Student: The target is NSFL1 cofactor p47: MCSILFSTAPQVLNTSSPAQQAENEAKASSSILINEAEPTTNIQIRLADGGRLVQKFNHSHRISDIRLFIVDARPAMAATSFVLMTTFPNKELADENQTLKEANLLNAVIVQRLT
The starting nanobody is: EVQLVESGGGLVQPGGSLRLSCAASGRTDSLFVMAWFRQAPGQEREFVAGIYEHNNKTLYADSVRGRFTNSRDNSKNTLYLQMNSLRAEDTAVYYCAAAEPGRSFRGFVPSTMYYWGQGTLVTVSS

Backbone model:
Amino acid sequence: MCSILFSTAPQVLNTSSPAQQAENEAKASSSILINEAEPTTNIQIRLADGGRLVQKFNHSHRISDIRLFIVDARPAMAATSFVLMTTFPNKELADENQTLKEANLLNAVIVQRLT
Amino acid sequence: EVQLVESGGGLVQPGGSLRLSCAASGRTDSLFVMAWFRQAPGQEREFVAGIYEHNNKTLYADSVRGRFTNSRDNSKNTLYLQMNSLRAEDTAVYYCAAAEPGRSFRGFVPSTMYYWGQGTLVTVSS
């Protein structure tokens, strides 16, 4: 529906548009500082809203850096309770101060679960 | 054990600025995050700004982004919140909070924070 073109019923429904979401995801990706001289890994992130993102990190990045990336990609999550999980086995990544290498998360799939 | 003491609250006109301080003492080298929360009368505590200790990266609630800035003085174990362009809706008691690693971290929400200060009142009124 082209609501703004015709003064549609809902002016703003209070959620981010696809364009705003893509901009946020680009900003999130650019905010991860990669040292290409150090080992890197790709992490697939399955968001609570059904989105799926793949992001490069260094092995020395921490699980909290994945959380920061999620919040940059989805700003409403800054104040939202959620945990990060692995799959097969399902395990909560409780100590977010661990590096990706220490937590055995190289090339992992990480799931955001609202709590 | 960590102790947090806030200061810098006061009365300010809309559009004005204040800087809050949170002095941390005790085993502060064991902290994972520090944060500012605020609570207006009749409201639950809400997240304002947070910082990760390992990389000093900050996050902000949408309502304060662009107006508030976290910064640190590591030599004094002090977290600052610079509040600019203050609005009436920023009126609240502001709390400093912190958490240690190793326990389930669910984000910058009150239930995750281990240590709390006593709060400092900020009133934005003409």

Tutor: Every structure and every effect on binding here is a computational prediction, not a measurement.

Student: Numbering each chain sequentially, what do the binder mutations p.Lys57Ser and p.Arg106Asn do together?

Tutor: They are predicted to diminish binding sharply. In the parent, the best design so far, Lys57 in CDR2 hydrogen-bonds to the backbone of target Ser31 and rests on Leu68. Binder Arg106 in CDR3 pairs backbones with target Phe82 and touches Val83. The variant cannot be placed reliably, and neither mutation can be singled out.

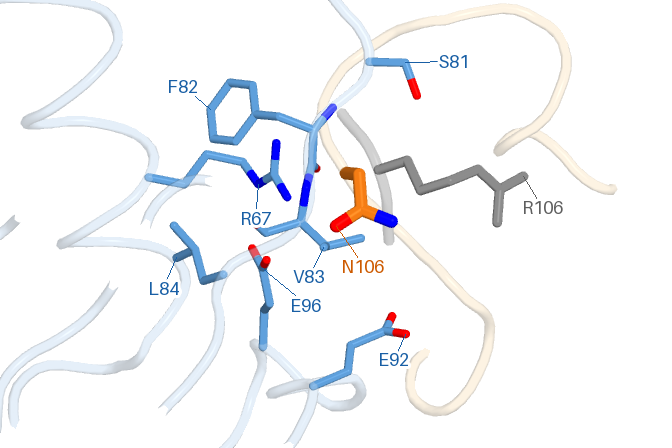
Binder p.Arg106Asn is overlaid on the parent's pose near target Phe82 and Val83, with the old side chain gray, the new orange and target residues blue. These views use one predicted model apiece and draw its polar contacts as dashes; the text follows the consensus of the predictions, so the two can differ.

Student: What about p.Phe105Val?

Tutor: This variant is expected to be a much weaker binder. The parent's CDR3 Phe105 lies against target Arg67 and Glu96, and its backbone hydrogen-bonds to that arginine. Valine may be too small to replace the ring, though there is no dependable pose to check.

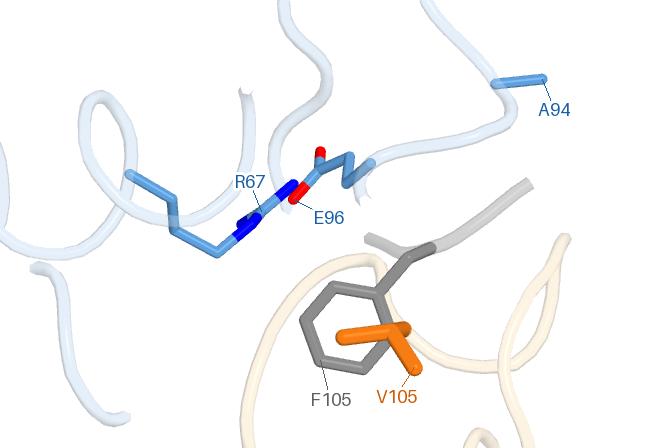
Binder p.Phe105Val is shown with target Arg67, Ala94 and Glu96.

Student: And p.Arg106Gln?

Tutor: It is predicted to be neutral, so the parent stays. Glutamine keeps the contacts with target Phe82 and Val83, adding hydrogen bonds to Ser81 and Thr115 without evident gain. A positive charge seems dispensable here.

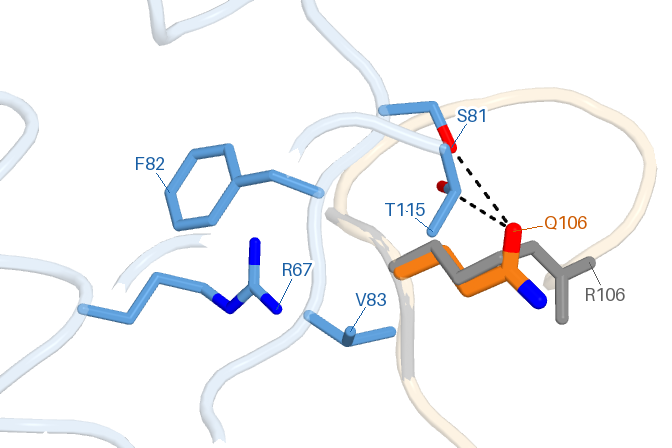
Binder p.Arg106Gln appears with target Ser81, Phe82 and Thr115.

Student: How does p.Arg106Asp fare?

Tutor: The modelled interaction gets weaker. Aspartate still pairs backbones with target Phe82 and bonds to Thr115, but sits near Glu92. Repulsion between the two acids is a likely cause.

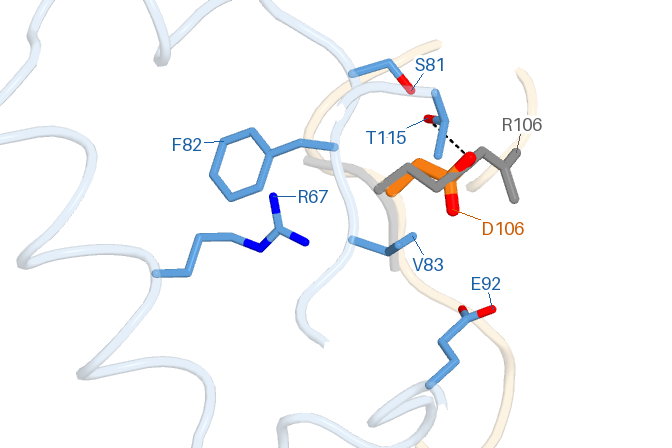
Binder p.Arg106Asp is drawn with target Phe82, Glu92 and Thr115.

Student: What happens with p.Gly107Leu?

Tutor: It is predicted to be strongly deleterious. This CDR3 glycine only grazes target Arg67 and Phe82. The variant has no trustworthy pose, but the loop may need glycine's small size or flexibility.

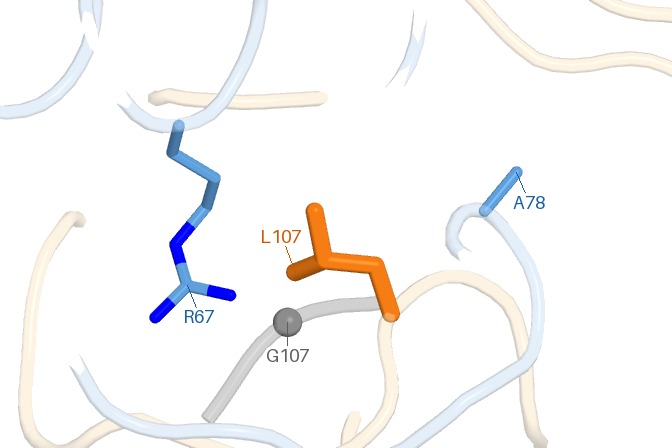
Binder p.Gly107Leu is shown with target Arg67 and Ala78.

Student: And p.Lys57Arg with p.Arg106Lys?

Tutor: The pair is predicted to boost binding, and this variant becomes the parent. Binder Arg57 gives up the bond to target Ser31, stays against Leu68 and forms a salt bridge with Asp72. Binder Lys106 retains the backbone pairing with target Phe82, while binder His54 gains a hydrogen bond to target Asp65. The salt bridge plausibly helps, but neither mutation is tested alone.

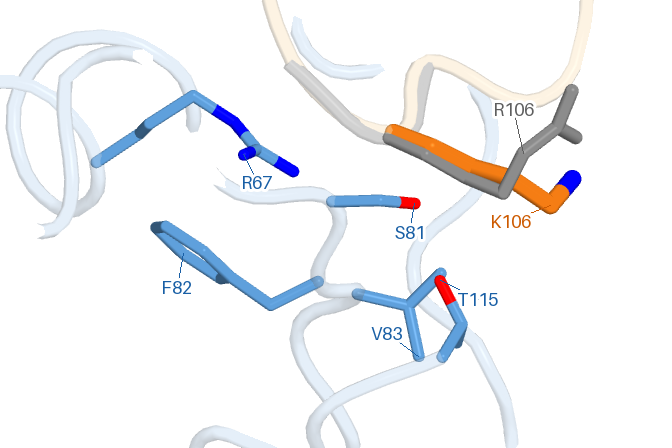
Binder p.Arg106Lys appears with target Ser81, Phe82 and Val83.

Student: What does p.Tyr52Gln do?

Tutor: The modelled interaction gets much weaker. Tyr52 in CDR2 covers Ser64 and Leu68 on a target helix. Glutamine touches both and even bonds to the serine's backbone, so the contacts alone don't explain the drop. Perhaps the leucine needs a more hydrophobic partner.

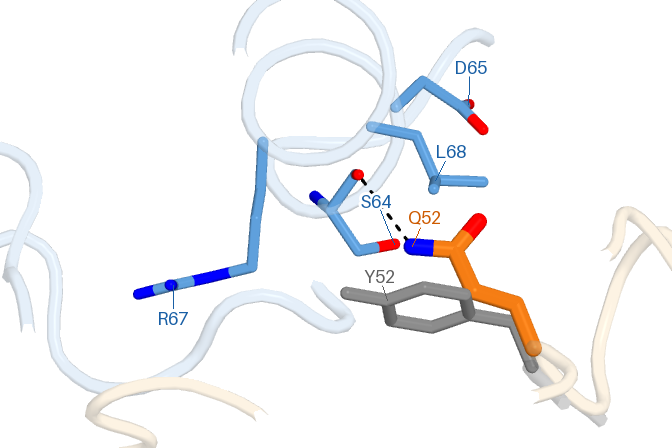
Binder p.Tyr52Gln is drawn with target Ser64 and Leu68.

Student: How about p.Lys106Arg plus p.Gly107Leu?

Tutor: Expect a far weaker binder, with no reliable placement to show whether the pairing with target Phe82 survives. Arginine is tolerated at binder position 106 in the starting design, so suspicion falls on the leucine, already harmful alone.

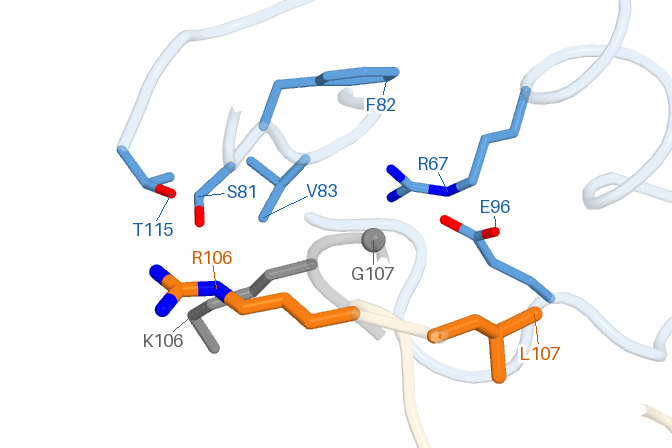
Binder p.Lys106Arg and p.Gly107Leu appear with target Arg67, Phe82 and Val83.

Student: And p.Phe32Glu?

Tutor: That is predicted to diminish binding greatly. Phe32 in CDR1 nestles against target Ser64, Glu96 and Asn97. Glutamate loses this packing and brings its negative charge near target Glu96, which probably repels it. Binder Gly102 and Ser104 also lose their hydrogen bonds to target Asp95 and Glu92, respectively.

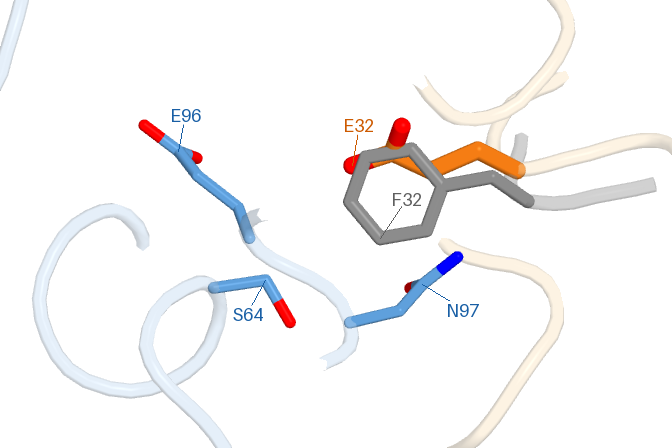
Binder p.Phe32Glu is shown with target Ser64, Glu96 and Asn97.

Student: What comes of p.His54Gln with p.Pro101Thr?

Tutor: Together they are predicted to be deleterious. Binder His54 leans on target Arg62 and bonds to Asp65, whereas glutamine only bonds to Arg62. Binder Asn55 also lets go of that aspartate. In CDR3, threonine touches target Asn97 as proline does. The lost bonds may be responsible, though removing proline could also loosen the loop.

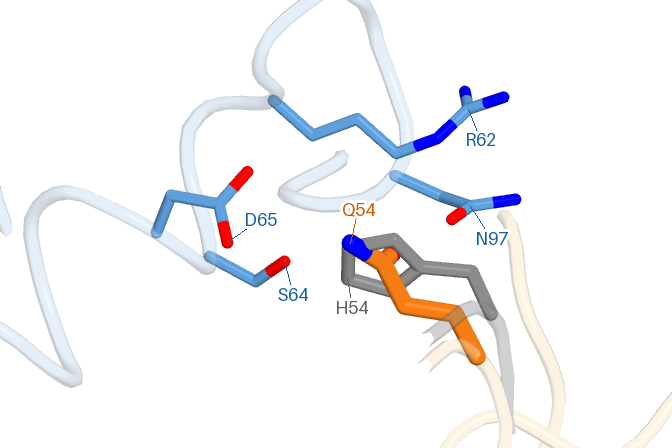
Binder p.His54Gln appears with target Arg62 and Asp65.

Student: What about p.Arg57Trp?

Tutor: The modelled interaction becomes far weaker. Tryptophan contacts target Ser31 and Leu68 but cannot make the salt bridge to Asp72, suggesting that bulk is no substitute for positive charge here.

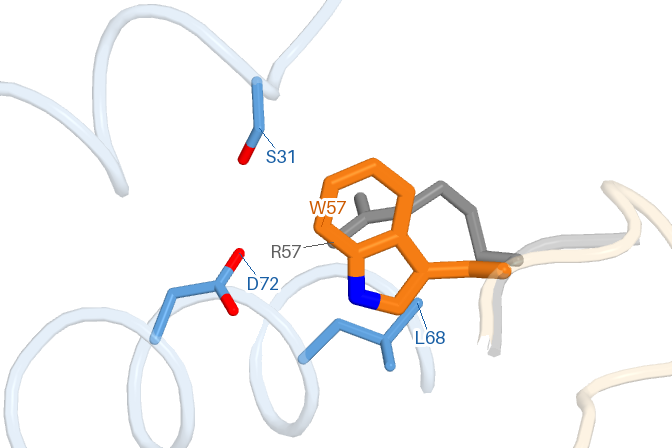
Binder p.Arg57Trp is drawn with target Ser31, Leu68 and Asp72.

Student: And p.His54Tyr?

Tutor: It is predicted to be strongly beneficial and is carried into the new parent. Like histidine, tyrosine meets target Arg62 and bonds to Asp65. It also lies against target Ser64 and Asp65, adding hydrogen bonds to the serine and to the aspartate's backbone. A longer ring tipped with a hydroxyl seems well suited to this polar start of the helix.

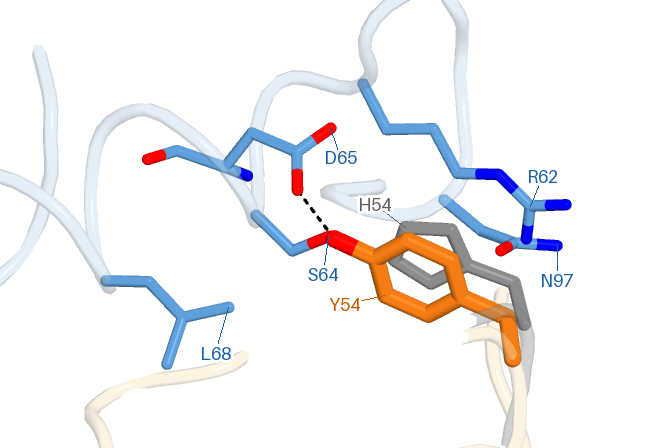
Binder p.His54Tyr is shown with target Arg62, Ser64 and Asp65.

Student: How do p.Tyr54Trp and p.Ser104Asn fare together?

Tutor: This variant is expected to be a much weaker binder. Tryptophan touches only target Ser64 and makes none of tyrosine's hydrogen bonds. In CDR3, asparagine loses serine's bond to target Glu92 and finds no lasting partner. Either loss could matter.

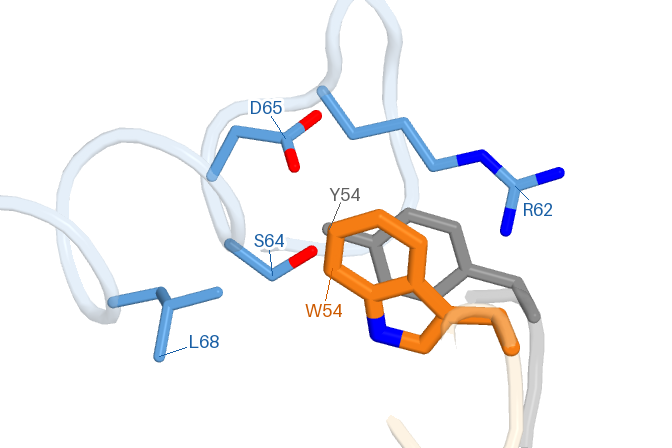
Binder p.Tyr54Trp appears with target Arg62, Ser64 and Asp65.

Student: What does p.Asn55Ser do?

Tutor: It is predicted to diminish binding severely. Asn55 in CDR2 hydrogen-bonds to target Asp65, while serine, apparently too short to reach, merely brushes Leu68. Neighbouring binder Tyr54 also loses its hold on target Ser64 and the Asp65 backbone.

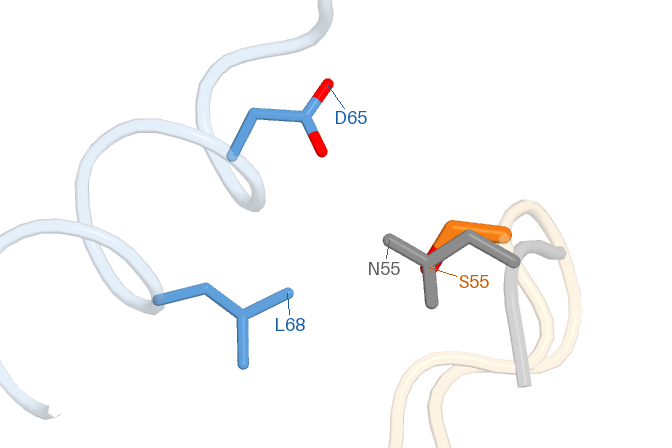
Binder p.Asn55Ser is drawn with target Asp65 and Leu68.

Student: And p.Gly107Ile?

Tutor: The modelled interaction gets much weaker. Isoleucine makes fuller contact with target Arg67 than glycine does, but binder Ser104 loses target Glu92, and binder Phe32 loses target Ser64. As with leucine, a bulky side chain may distort CDR3.

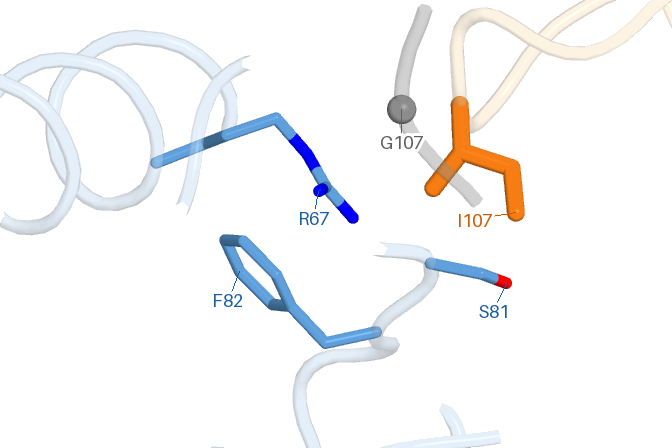
Binder p.Gly107Ile is shown with target Arg67, Ser81 and Phe82.

Student: What about p.Phe32His with p.Leu59Tyr?

Tutor: The combination is predicted to be highly deleterious. In CDR2, tyrosine keeps leucine's contacts with target Leu68 and Val71 and adds a hydrogen bond to Asp72. Binder His32, however, scarcely reaches target Ser64, and binder Asn55 loses target Asp65. Losing the phenylalanine's packing would fit the p.Phe32Glu result, but the tyrosine may share the blame.

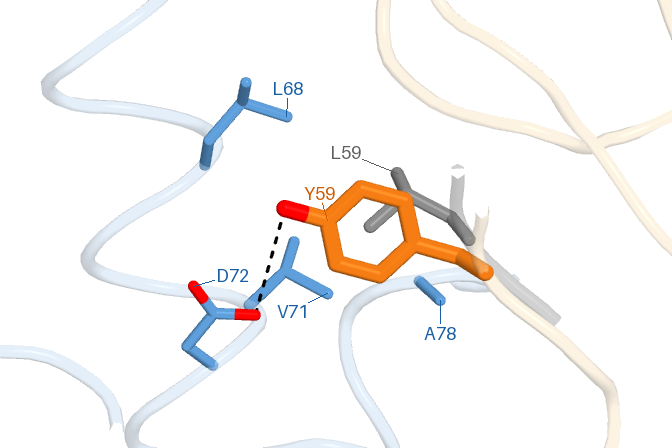
Binder p.Leu59Tyr appears with target Leu68, Val71 and Asp72.

Student: And p.Tyr52Ile with p.Gly102Asp?

Tutor: They are predicted to be neutral, and the parent is kept. Isoleucine stays on target Leu68 but leaves Ser64, while aspartate loses glycine's backbone bond to target Asp95. Binder Tyr54 sheds contacts too, so the structure doesn't readily explain the unchanged outcome. Set beside p.Tyr52Gln, it hints that hydrophobicity matters more than a ring at position 52.

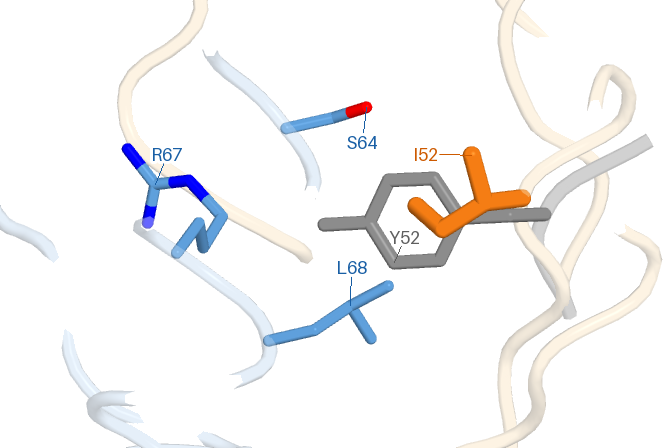
Binder p.Tyr52Ile is drawn with target Ser64 and Leu68.

Student: Which design is best overall?

Tutor: The one carrying p.His54Tyr, p.Lys57Arg and p.Arg106Lys, which is expected to be a much stronger binder than the start: EVQLVESGGGLVQPGGSLRLSCAASGRTDSLFVMAWFRQAPGQEREFVAGIYEYNNRTLYADSVRGRFTNSRDNSKNTLYLQMNSLRAEDTAVYYCAAAEPGRSFKGFVPSTMYYWGQGTLVTVSS

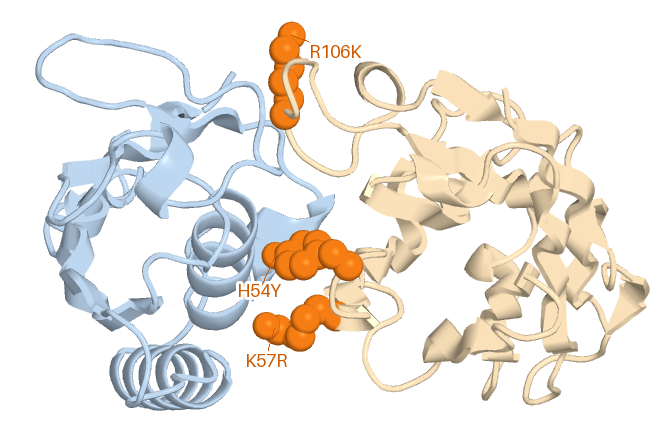
The final complex shows the target in pale blue and the binder in pale orange, with its Tyr54, Arg57 and Lys106 side chains as orange spheres.

Student: So what does this target want from a binder?

Tutor: The predictions favor a CDR2 matched to the target's helix: Tyr54 and Asn55 hydrogen-bonding to target Asp65, hydrophobic side chains at 52 and 59 over target Leu68, and a positive Arg57 facing target Asp72. Elsewhere in the binder, they favor the rings of Phe32 and Phe105 against target Glu96, and glycine at 107. Binder position 106 pairs with target Phe82 through its backbone and appears to accept arginine, lysine or glutamine. The binder changes they disfavor are acids at 32 or 106, near the target's glutamates, bulk at 107, glutamine at 52, tryptophan at 57, and smaller side chains at 55 or 105.